# Substitutions in an antibody Fv against an IrrE N-terminal-like domain-containing protein

The starting design was an antibody Fv that the model could not place reliably on its target, an IrrE N-terminal-like domain-containing protein from Bacillaceae. All structures and outcomes described here were computed predictions, plausible but never verified by measurement.

Target sequence: MRFPYYTTTILEDLITQWYKRHKFTDPDDLNVYTIGSESQIFVTCRPTQASYMRVGKFQEIVLDSRLPYIHQREQFFHELCHALRHAGRQSFMPYSFYELQERDARHFTLYASLPTHMINDYNLSNPAIIDQLSHDFMIPRKVCIERLEKIKSRIVPSDKSNLINLRKEG

Starting design: VH: QVQLVESGGGVVQPGRSLRLSCAASGFTFSENNMHWVRQTTGKGLEWVAIIIRFKNIKYYADSVKGRLTISRDNSKNTLYLQMNSLRVEDTALYYCARTLITGSYQGQALDIWGQGTMVTVSS VL: DIQMTQSPSTLSASVGDRVTITCRASQSIFDDLAWYQQKPGKAPNLLIYKASSLHSGVPSRFSGSGSGTEFTLTISSLQPDDFATYYCQQDRDLITFGQGTRVEIK

This is the structural model for those sequences.
């Protein structure tokens, strides 16, 4: 691609750094059980509403087995936000992010399920891009549409100096 | 009606054993984390143990580790506390309790409690 | 181990008074705090979870606030039914309770 005028948010950059430390570089690397084990989070599937739970150092994400796997993957990234918020200050998130609300979990879902360093390899002007992303990342079309709309809304039409000025927004 | 009922308390000598039971009704027992909490006049409420839903993972207060064991039988909707090597300081009213499940809440607040069963350890 | 300290230990108040009970954690627990009410001979009842969320069926005169290490339970206008013992509880690292605050009739 890339979108040479796209300016990432602070949260996108933190997720990219975390994924790169774990050597997650391709869509196939985003296995929910692998991410869980690297984060010391149990991931289970049950015929119940998805949830996150913690006791001491124990953490569990329950995925709703009644739904197709593609929707379980969206649920996983949503609940992962809560898990990483509680994982402590050693994560890439600043202390103040522990007060994040449910709306912030949606932004995390978009960025963690469709991370910048992986989608940079795609032609985002391709008419079939939503289907390609949904297929490769195994994420619902709705999430892919939201991700791309957010990227397009942050593209600056001016020169490179304007890109530098916008890169710090999170 | 959601209800928890403890049983199995009594008077025992130090070093002896007791098994407490907690019968659950009115909710899907297997979907809740379950706790034991004890209470004395001098120390108030003291958390004892938790057993995690869907998994046989357990945590204990330091004061009871190695002596008390929490377990559950989901087919009987029953929570247990096996109490071994009892000490005078284990004398308390023992409650079972369940974790609140509401919306996106992720903590261990306890929304339903039994009325407790008394354990007295004395010579 | 996270210690929870309540103040005051005992509080005398009249019906209609505004009552405030404080709970302090030995380290940050963020908003991982619950409040309970207990009457003699009865099990505790959940009032507030997640520091400020009112549990279903709890009267609106009860409110919780605070985050980090300092938390407050407030009863805006004390009623006869509110004379009881109140406990805070953290669940950030396992579970611990405060020692309790007894609210008595003046």
């Amino acid at each position: 691609m890339r979108f040479p005028y796209y300016t990432t948010t602070i949260l996108e950059d933190l997720i990219t750094q975390w994924y790169k430390r774990h050597k997650f570089t391709d869509p196939d690397d985003l296995n929910v059980y692998t991410i869980g084990s690297e984060s010391q989070i149990f991931v289970t599937c049950r015929p119940t509403q998805a949830s996150y739970m913690r006791v001491g150092k124990f953490q569990e994400i329950v995925l709703d087995s009644r739904l197709p796997y593609i929707h379980q993957r969206e649920q996983f990234f949503h609940e992962l936000c809560h898990a990483l918020r509680h994982a402590g200050r050693q994560s890439f998130m600043p202390y103040s992010f522990y007060e994040l609300q449910e709306r912030d979990a949606r932004h995390f879902t978009l960025y963690a399920s469709l991370p910048t360093h992986m989608i940079n390899d795609y032609n985002l002007s391709n008419p079939a891009i939503i289907d390609q992303l949904s297929h490769d990342f195994m994420i619902p079309r709705k999430v892919c549409i939201e991700r791309l709309e957010k990227i397009k809304s942050r593209i600056v039409p001016s020169d490179k100096s304007n890109l530098i000025n916008l890169r710090k927004e999170g | 009606q959601v209800q928890l009922v403890e049983s199995g308390g009594g008077v025992v000598q130090p070093g002896r054993s007791l098994r407490l039971s907690c019968a659950a009704s009115g909710f899907t027992f297997s979907e809740n984390n379950m706790h034991w909490v004890r209470q004395t006049t001098g120390k108030g409420l003291e958390w004892v143990a938790i057993i995690i839903r869907f998994k046989n993972i357990k945590y204990y207060a330091d004061s009871v580790k190695g002596r008390l064991t929490i377990s559950r039988d989901n087919s009987k909707n029953t929570l247990y506390l096996q109490m071994n090597s009892l000490r005078v300081e284990d004398t308390a009213l023992y409650y079972c309790a369940r974790t609140l499940i509401t919306g996106s809440y992720q903590g261990q607040a306890l929304d339903i409690w039994g009325q407790g069963t008394m354990v007295t350890v004395s010579s | 181990d996270i210690q929870m300290t309540q103040s005051p230990s005992t509080l005398s108040a009249s019906v209609g008074d505004r009552v405030t009970i404080t709970c302090r954690a030995s380290q940050s627990i963020f908003d991982d705090l619950a409040w309970y009410q207990q009457k003699p001979g009865k099990a505790p009842n959940l009032l507030i979870y997640k520091a400020s969320s009112l549990h279903s069926g709890v009267p609106s005169r009860f409110s919780g606030s605070g985050s980090g290490t300092e938390f407050t339970l407030t009863i805006s206008s004390l009623q006869p039914d509110d004379f009881a013992t109140y406990y805070c509880q953290q669940d950030r690292d396992l579970i611990t309770f405060g020692q309790g605050t007894r609210v008595e009739i003046k």

Binder residues are marked heavy or light and numbered sequentially along each chain.

## Asparagine in place of heavy Phe54

The first candidate put asparagine in place of heavy Phe54 in CDR-H2, whose original contacts were unknown. In summary, the prediction was an improvement, and this became the running best. The Fv now had a defined position, with heavy Asn54 grazing target Arg46. So faint a contact explained little, although a polar side chain may have suited these charged surroundings better.

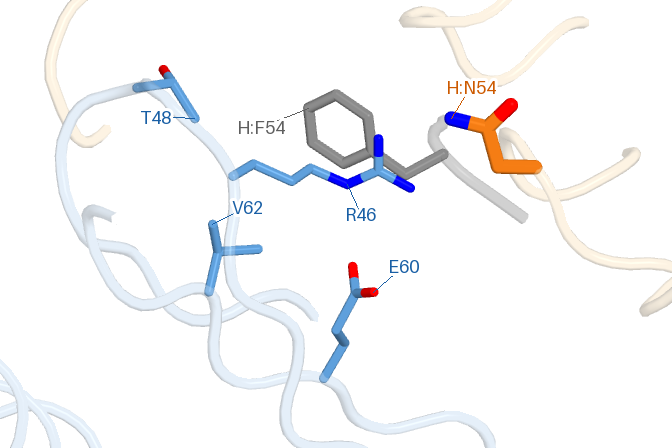
Asparagine (orange) in place of heavy Phe54 (gray), with target Arg46, Thr48, Glu60 and Val62 (blue). Dashes in these pictures mark polar contacts in a single prediction; the text follows the consensus of the predictions, so the two can differ.

## Serine in place of heavy Tyr59

Heavy Tyr59 in CDR-H2 lay against target Val55 and Phe58 and hydrogen-bonded to the latter's backbone. With serine in its place, predicted affinity fell relative to the running best. No reliable placement remained, probably because serine was too small to cover that hydrophobic patch.

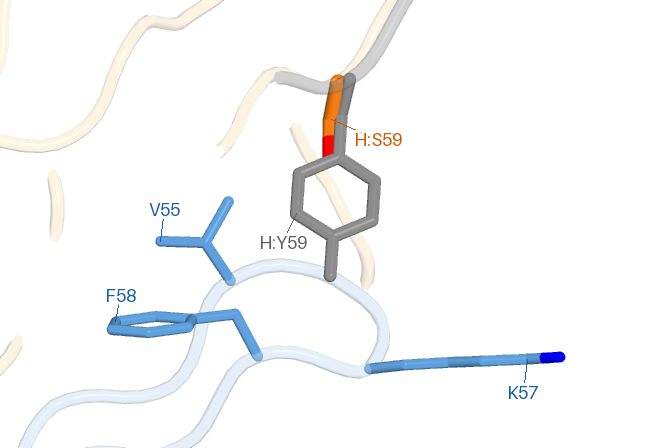
Serine in place of heavy Tyr59, with target Val55, Lys57 and Phe58.

## Arginine in place of heavy Asn54, histidine in place of heavy Ser104

Heavy Asn54 had grazed target Arg46, while heavy Ser104 in CDR-H3 had brushed target Gln49 and Ala50. Arginine and histidine, respectively, were predicted to leave the Fv better able to bind, and both were carried forward.

Heavy Arg54 formed a salt bridge with target Glu60 and lay against target Arg46 despite their like charges. Heavy His104 made only faint contacts. Elsewhere, target Arg54 gained a salt bridge with light Asp32 and a hydrogen bond with the backbone of light Asp91. The new charge pairs plausibly helped, but neither substitution could be credited alone.

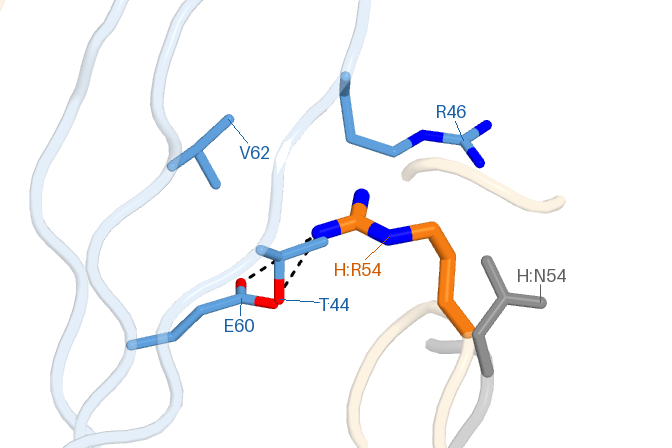
Arginine in place of heavy Asn54, with target Thr44, Arg46, Glu60 and Val62.

## Glycine in place of light Phe30, alanine in place of light Leu94

Light Phe30 in CDR-L1 rested on target Tyr98, and light Leu94 in CDR-L3 skimmed target Val55 and Gly56. With glycine and alanine in their places, the modelled interaction was strongly disfavoured. The Fv lost its defined position. Less hydrophobic surface or a looser CDR-L1 could have been responsible.

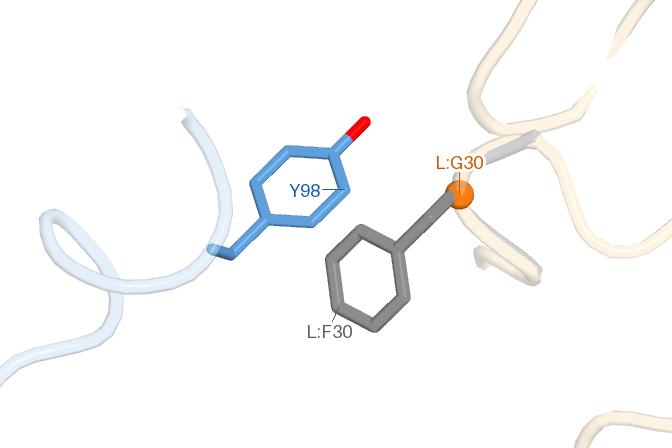
Glycine in place of light Phe30, overlaid on the earlier pose, with target Tyr98.

## Valine in place of heavy Arg54, arginine in place of light Phe30

This candidate put valine in place of heavy Arg54, the partner of target Glu60, and arginine in place of light Phe30, beside target Tyr98. Computed binding was worse than that of the running best. Heavy Val54 met target Phe42 and Phe58, while light Arg30 hydrogen-bonded to the backbones of target Arg85 and Tyr98. These gains apparently could not offset the lost salt bridge and lost packing by heavy Arg53 and Lys55.

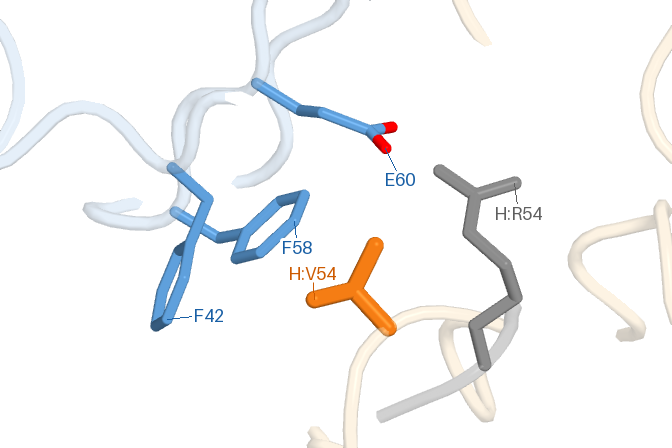
Valine in place of heavy Arg54, the old binder overlaid on the new pose, with target Phe42, Phe58 and Glu60.

## Isoleucine in place of light Phe30, glutamate in place of light Arg92

Light Phe30 touched target Tyr98, while light Arg92 in CDR-L3 hydrogen-bonded to target His86 near the similarly charged target Arg54. Isoleucine and glutamate in their places amounted to a neutral change in predicted binding and were not kept. Light Glu92 formed salt bridges with target Arg54 and Arg89, but light Ile30 made only glancing contacts and light Asp91 lost its hydrogen bond. Exposed salt bridges often barely repay the cost of shedding water, which may have applied here.

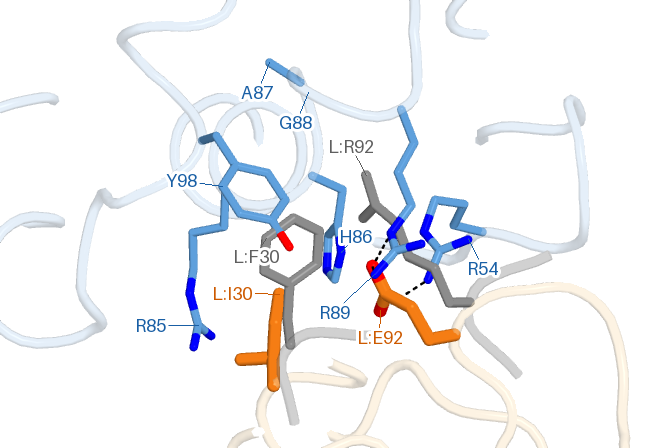
Glutamate in place of light Arg92 and isoleucine in place of light Phe30, with target Arg54, His86, Arg89 and Tyr98.

## Valine in place of heavy Arg54

Valine was next tried alone in place of heavy Arg54, which contacted target Arg46 and Glu60. Expected affinity fell relative to the running best. Valine again met target Phe42 and Phe58, while heavy Arg53 left target Met53 and approached the positive target Arg46. This isolated the value of arginine over valine, probably owed partly to its salt bridge.

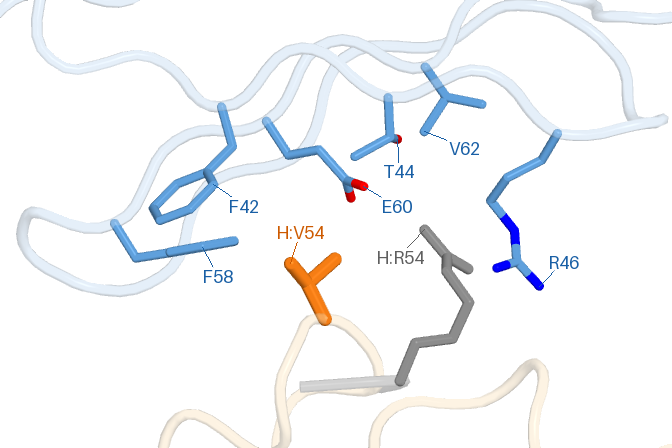
Valine in place of heavy Arg54, with target Phe42, Arg46, Phe58 and Glu60.

## Tryptophan in place of heavy Tyr59

Heavy Tyr59 covered target Val55 and Phe58. Tryptophan in its place was predicted to leave the Fv less able to bind. The larger ring retained only target Phe58. Since serine had also fared worse, the site seemed to favor tyrosine's particular shape over mere bulk.

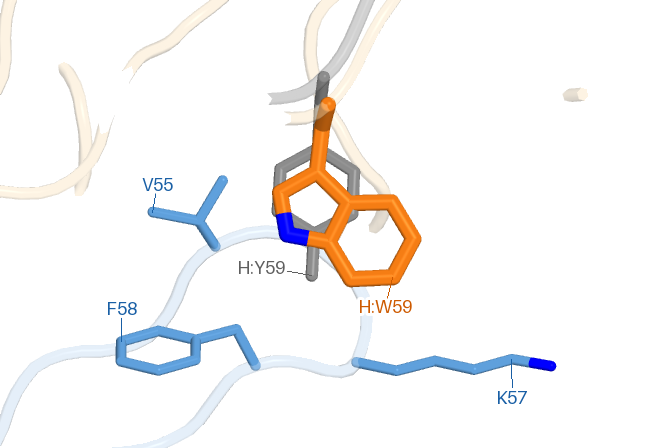
Tryptophan in place of heavy Tyr59, with target Val55, Lys57 and Phe58.

## Isoleucine in place of light Phe30

Here isoleucine alone stood in place of light Phe30, the neighbor of target Tyr98. The modelled interaction was essentially unaffected, and the running best stood. Light Ile30 had no persistent contact, and light Arg92 lost its bond to target His86. The aromatic contact thus seemed dispensable, and the earlier glutamate had apparently added little.

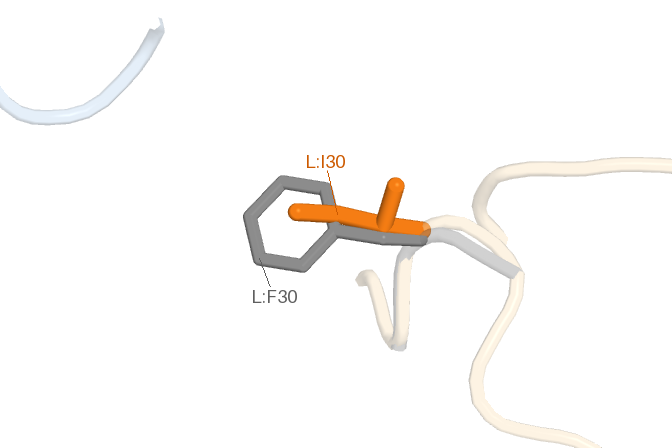
Isoleucine in place of light Phe30, with the old binder overlaid on the new pose.

## Tyrosine in place of heavy Gln106, aspartate in place of heavy Gly107

In CDR-H3, heavy Gln106 lay against target Tyr52 and His82, and heavy Gly107 brushed target Arg54. With tyrosine and aspartate in their places, computed binding was on par with the running best, which was retained. Heavy Tyr106 paired its backbone with that of target Tyr52 and touched target Met53, while heavy Asp107 found no lasting partner. Heavy Arg53 lost target Met53, so gains and losses may have cancelled.

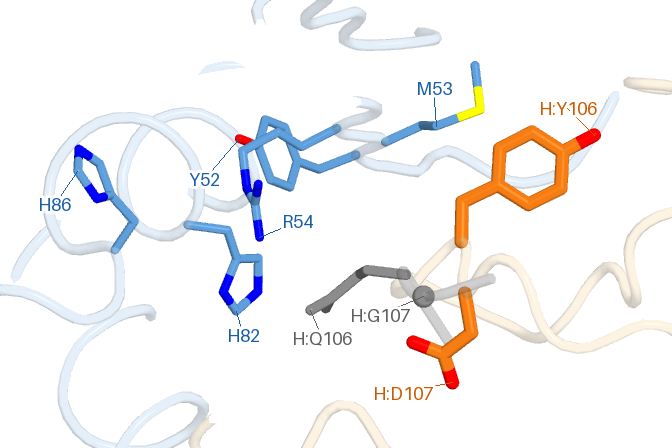
Tyrosine and aspartate in place of heavy Gln106 and Gly107, with target Tyr52, Met53, Arg54 and His82.

## Glutamine in place of heavy Arg54, valine in place of light Phe30

This candidate put glutamine in place of heavy Arg54 and valine in place of light Phe30, the partners of target Glu60 and Tyr98. Overall, the prediction was a setback. Heavy Gln54 only skimmed target Arg46, as light Val30 did target Arg85. Because the light position had tolerated isoleucine, the missing salt bridge was the likelier cause.

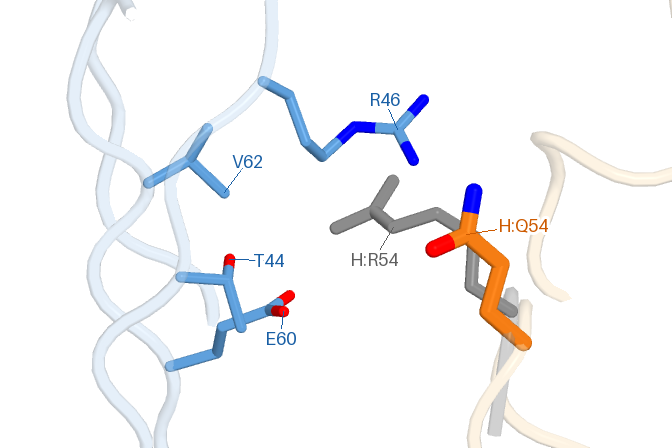
Glutamine in place of heavy Arg54, with target Thr44, Arg46, Glu60 and Val62.

## Valine in place of heavy Ile57

Heavy Ile57 in CDR-H2 touched target Phe42 and Phe58. With valine in its place, predicted affinity stayed level, and isoleucine was kept. The shorter side chain reached only target Phe58, suggesting that its other contact had contributed little.

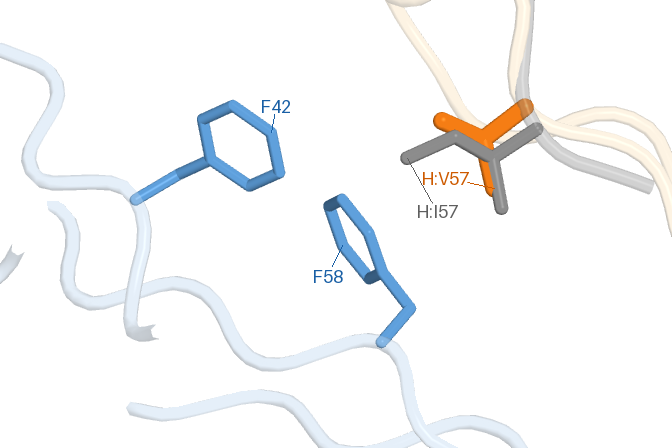
Valine in place of heavy Ile57, with target Phe42 and Phe58.

## Phenylalanine in place of heavy Lys55, isoleucine in place of heavy Gln106

Heavy Lys55 in CDR-H2 lay across target Phe42 and Phe58, and heavy Gln106 against target Tyr52 and His82. Phenylalanine and isoleucine in their places were expected to leave the Fv better able to bind, and both entered the running best.

Heavy Phe55 kept both aromatic partners and added target Glu60, while heavy Ile106 met target Tyr52 and His86. Light Asp91 lost its hydrogen bond. A ring probably suited the two target phenylalanines better than a charged lysine, although either substitution could have supplied the gain.

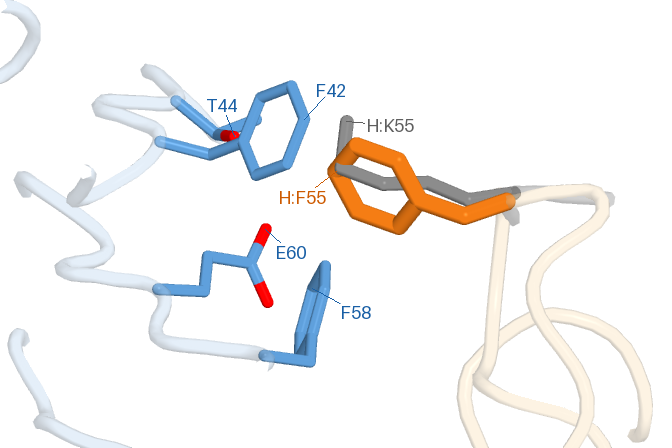
Phenylalanine in place of heavy Lys55, with target Phe42, Thr44, Phe58 and Glu60.

## Arginine in place of heavy Ile50

Heavy Ile50 in CDR-H2 sat against target Val55. With arginine in its place, the computed interaction was strongly disfavoured. The Fv could no longer be placed reliably, presumably because a long, charged side chain did not fit this nonpolar contact.

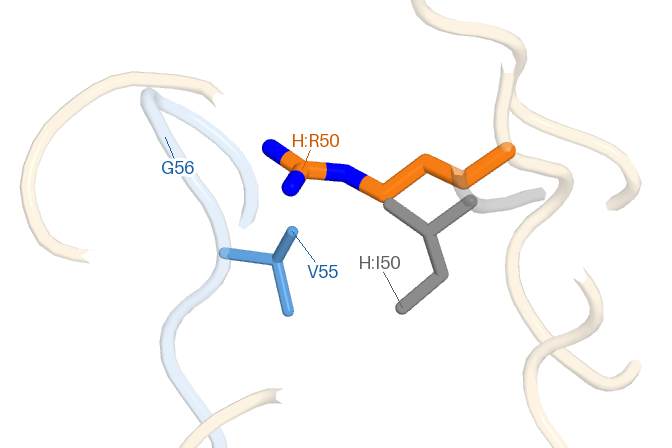
Arginine in place of heavy Ile50, with target Val55 and Gly56.

## Histidine in place of heavy Arg54, glutamate in place of light Phe30

Heavy Arg54 still paired with target Glu60, and light Phe30 with target Tyr98. With histidine and glutamate in their places, modelled binding was worse than that of the running best. Heavy His54 hydrogen-bonded to target Arg46 but formed no salt bridge, and light Glu30 merely grazed target His86. This fitted a preference for a positive partner for target Glu60, though the light substitution may have contributed.

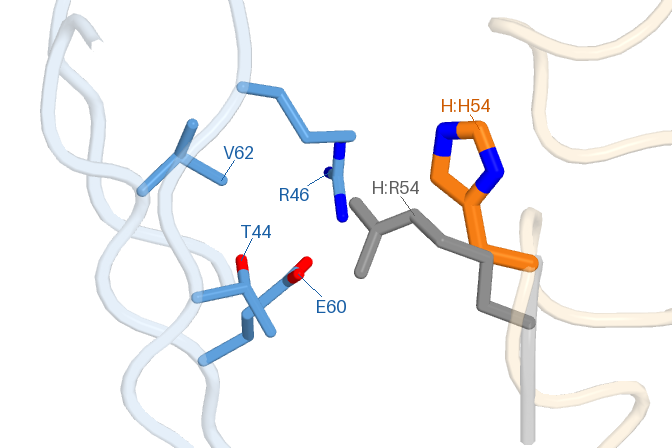
Histidine in place of heavy Arg54, with target Thr44, Arg46, Glu60 and Val62.

## Arginine in place of heavy Tyr105

Heavy Tyr105 in CDR-H3 had no persistent target contact. Arginine in its place was a predicted improvement and was carried forward. Heavy Arg105 only brushed target Tyr52 and His86, and heavy Ile106 lost its packing against target Tyr52. However, heavy Asn33 now met target Met53, and heavy Tyr59 and His104 hydrogen-bonded to the backbones of target Val55 and Ala50, respectively. The benefit was probably indirect, through better seating of the loops.

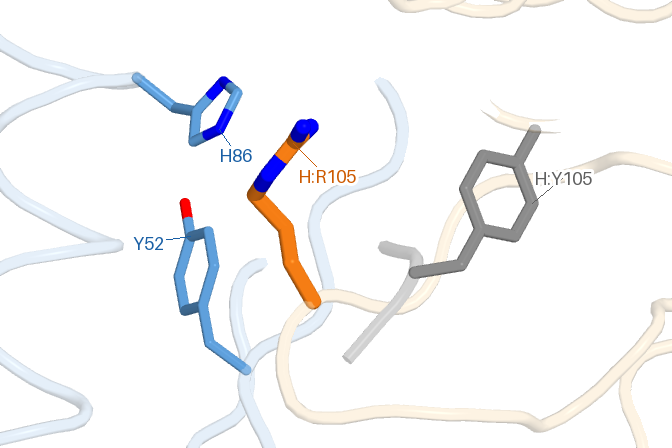
Arginine in place of heavy Tyr105, with target Tyr52 and His86.

## Leucine in place of heavy Phe55, glutamine in place of heavy Ile106

Heavy Phe55 contacted target Phe42, Phe58 and Glu60. Heavy Ile106 now lay against target Ser51 and Met53, its backbone paired with that of target Tyr52. With leucine and glutamine in their places, predicted affinity fell far below the running best. The Fv shifted, heavy Leu55 kept only target Phe58, heavy Gln106 lost target Ser51, and heavy His104 lost a hydrogen bond to target Glu79. Weaker packing in two loops may have unseated the interface, but the substitutions were not tested separately.

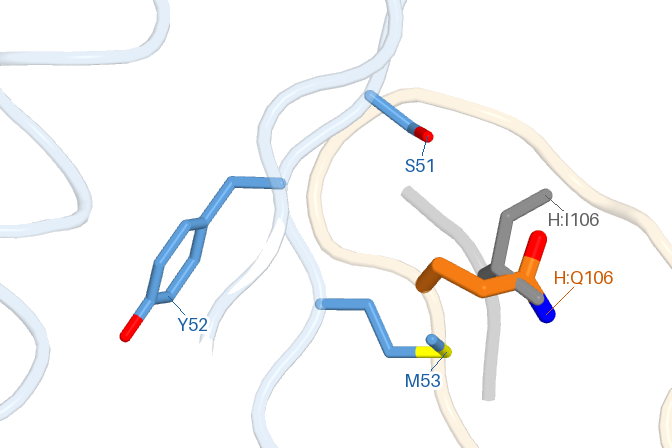
Glutamine in place of heavy Ile106, with target Ser51, Tyr52 and Met53.

## The resulting design and what the target favored

The overall best was the candidate that introduced heavy Arg105, which also carried heavy Arg54, Phe55, His104 and Ile106. Its predicted binding was far better than that of the starting design, and its interface was modelled with moderate confidence.

Final design: VH: QVQLVESGGGVVQPGRSLRLSCAASGFTFSENNMHWVRQTTGKGLEWVAIIIRRFNIKYYADSVKGRLTISRDNSKNTLYLQMNSLRVEDTALYYCARTLITGHRIGQALDIWGQGTMVTVSS VL: DIQMTQSPSTLSASVGDRVTITCRASQSIFDDLAWYQQKPGKAPNLLIYKASSLHSGVPSRFSGSGSGTEFTLTISSLQPDDFATYYCQQDRDLITFGQGTRVEIK

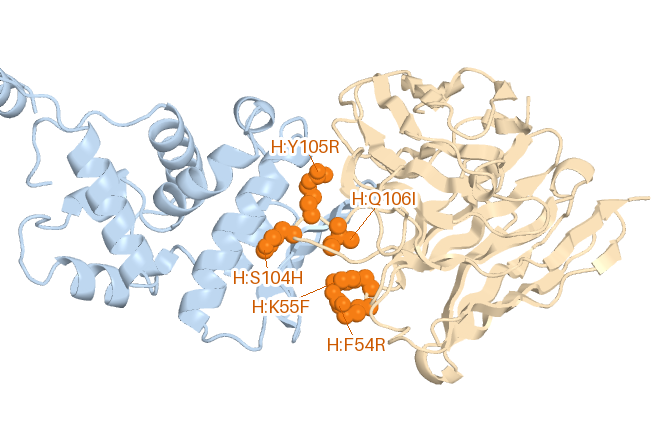
The final complex, with the target pale blue, the binder pale orange and side chains differing from the start as orange spheres.

The predictions favored hydrophobic cover for target Phe42, Val55 and Phe58, supplied by heavy Ile50, Ile52, Phe55 and Tyr59, with isoleucine or valine at heavy position 57. Beside that patch they favored arginine at heavy position 54, which joined heavy Arg53 in pairing with target Glu60, while heavy Glu31 paired with target Arg46. In CDR-H3, the favored combination was hydrogen-bonding His104, Arg105 and nonpolar Ile106, with the loop's backbone bonded to the target strand at Tyr52.

The predictions argued against arginine at heavy position 50, uncharged residues at heavy position 54, and serine or tryptophan at heavy position 59. They also penalized trimming light Phe30 and Leu94 together, or giving up heavy Phe55 and Ile106 together. Extra salt bridges from light position 92 brought no predicted gain.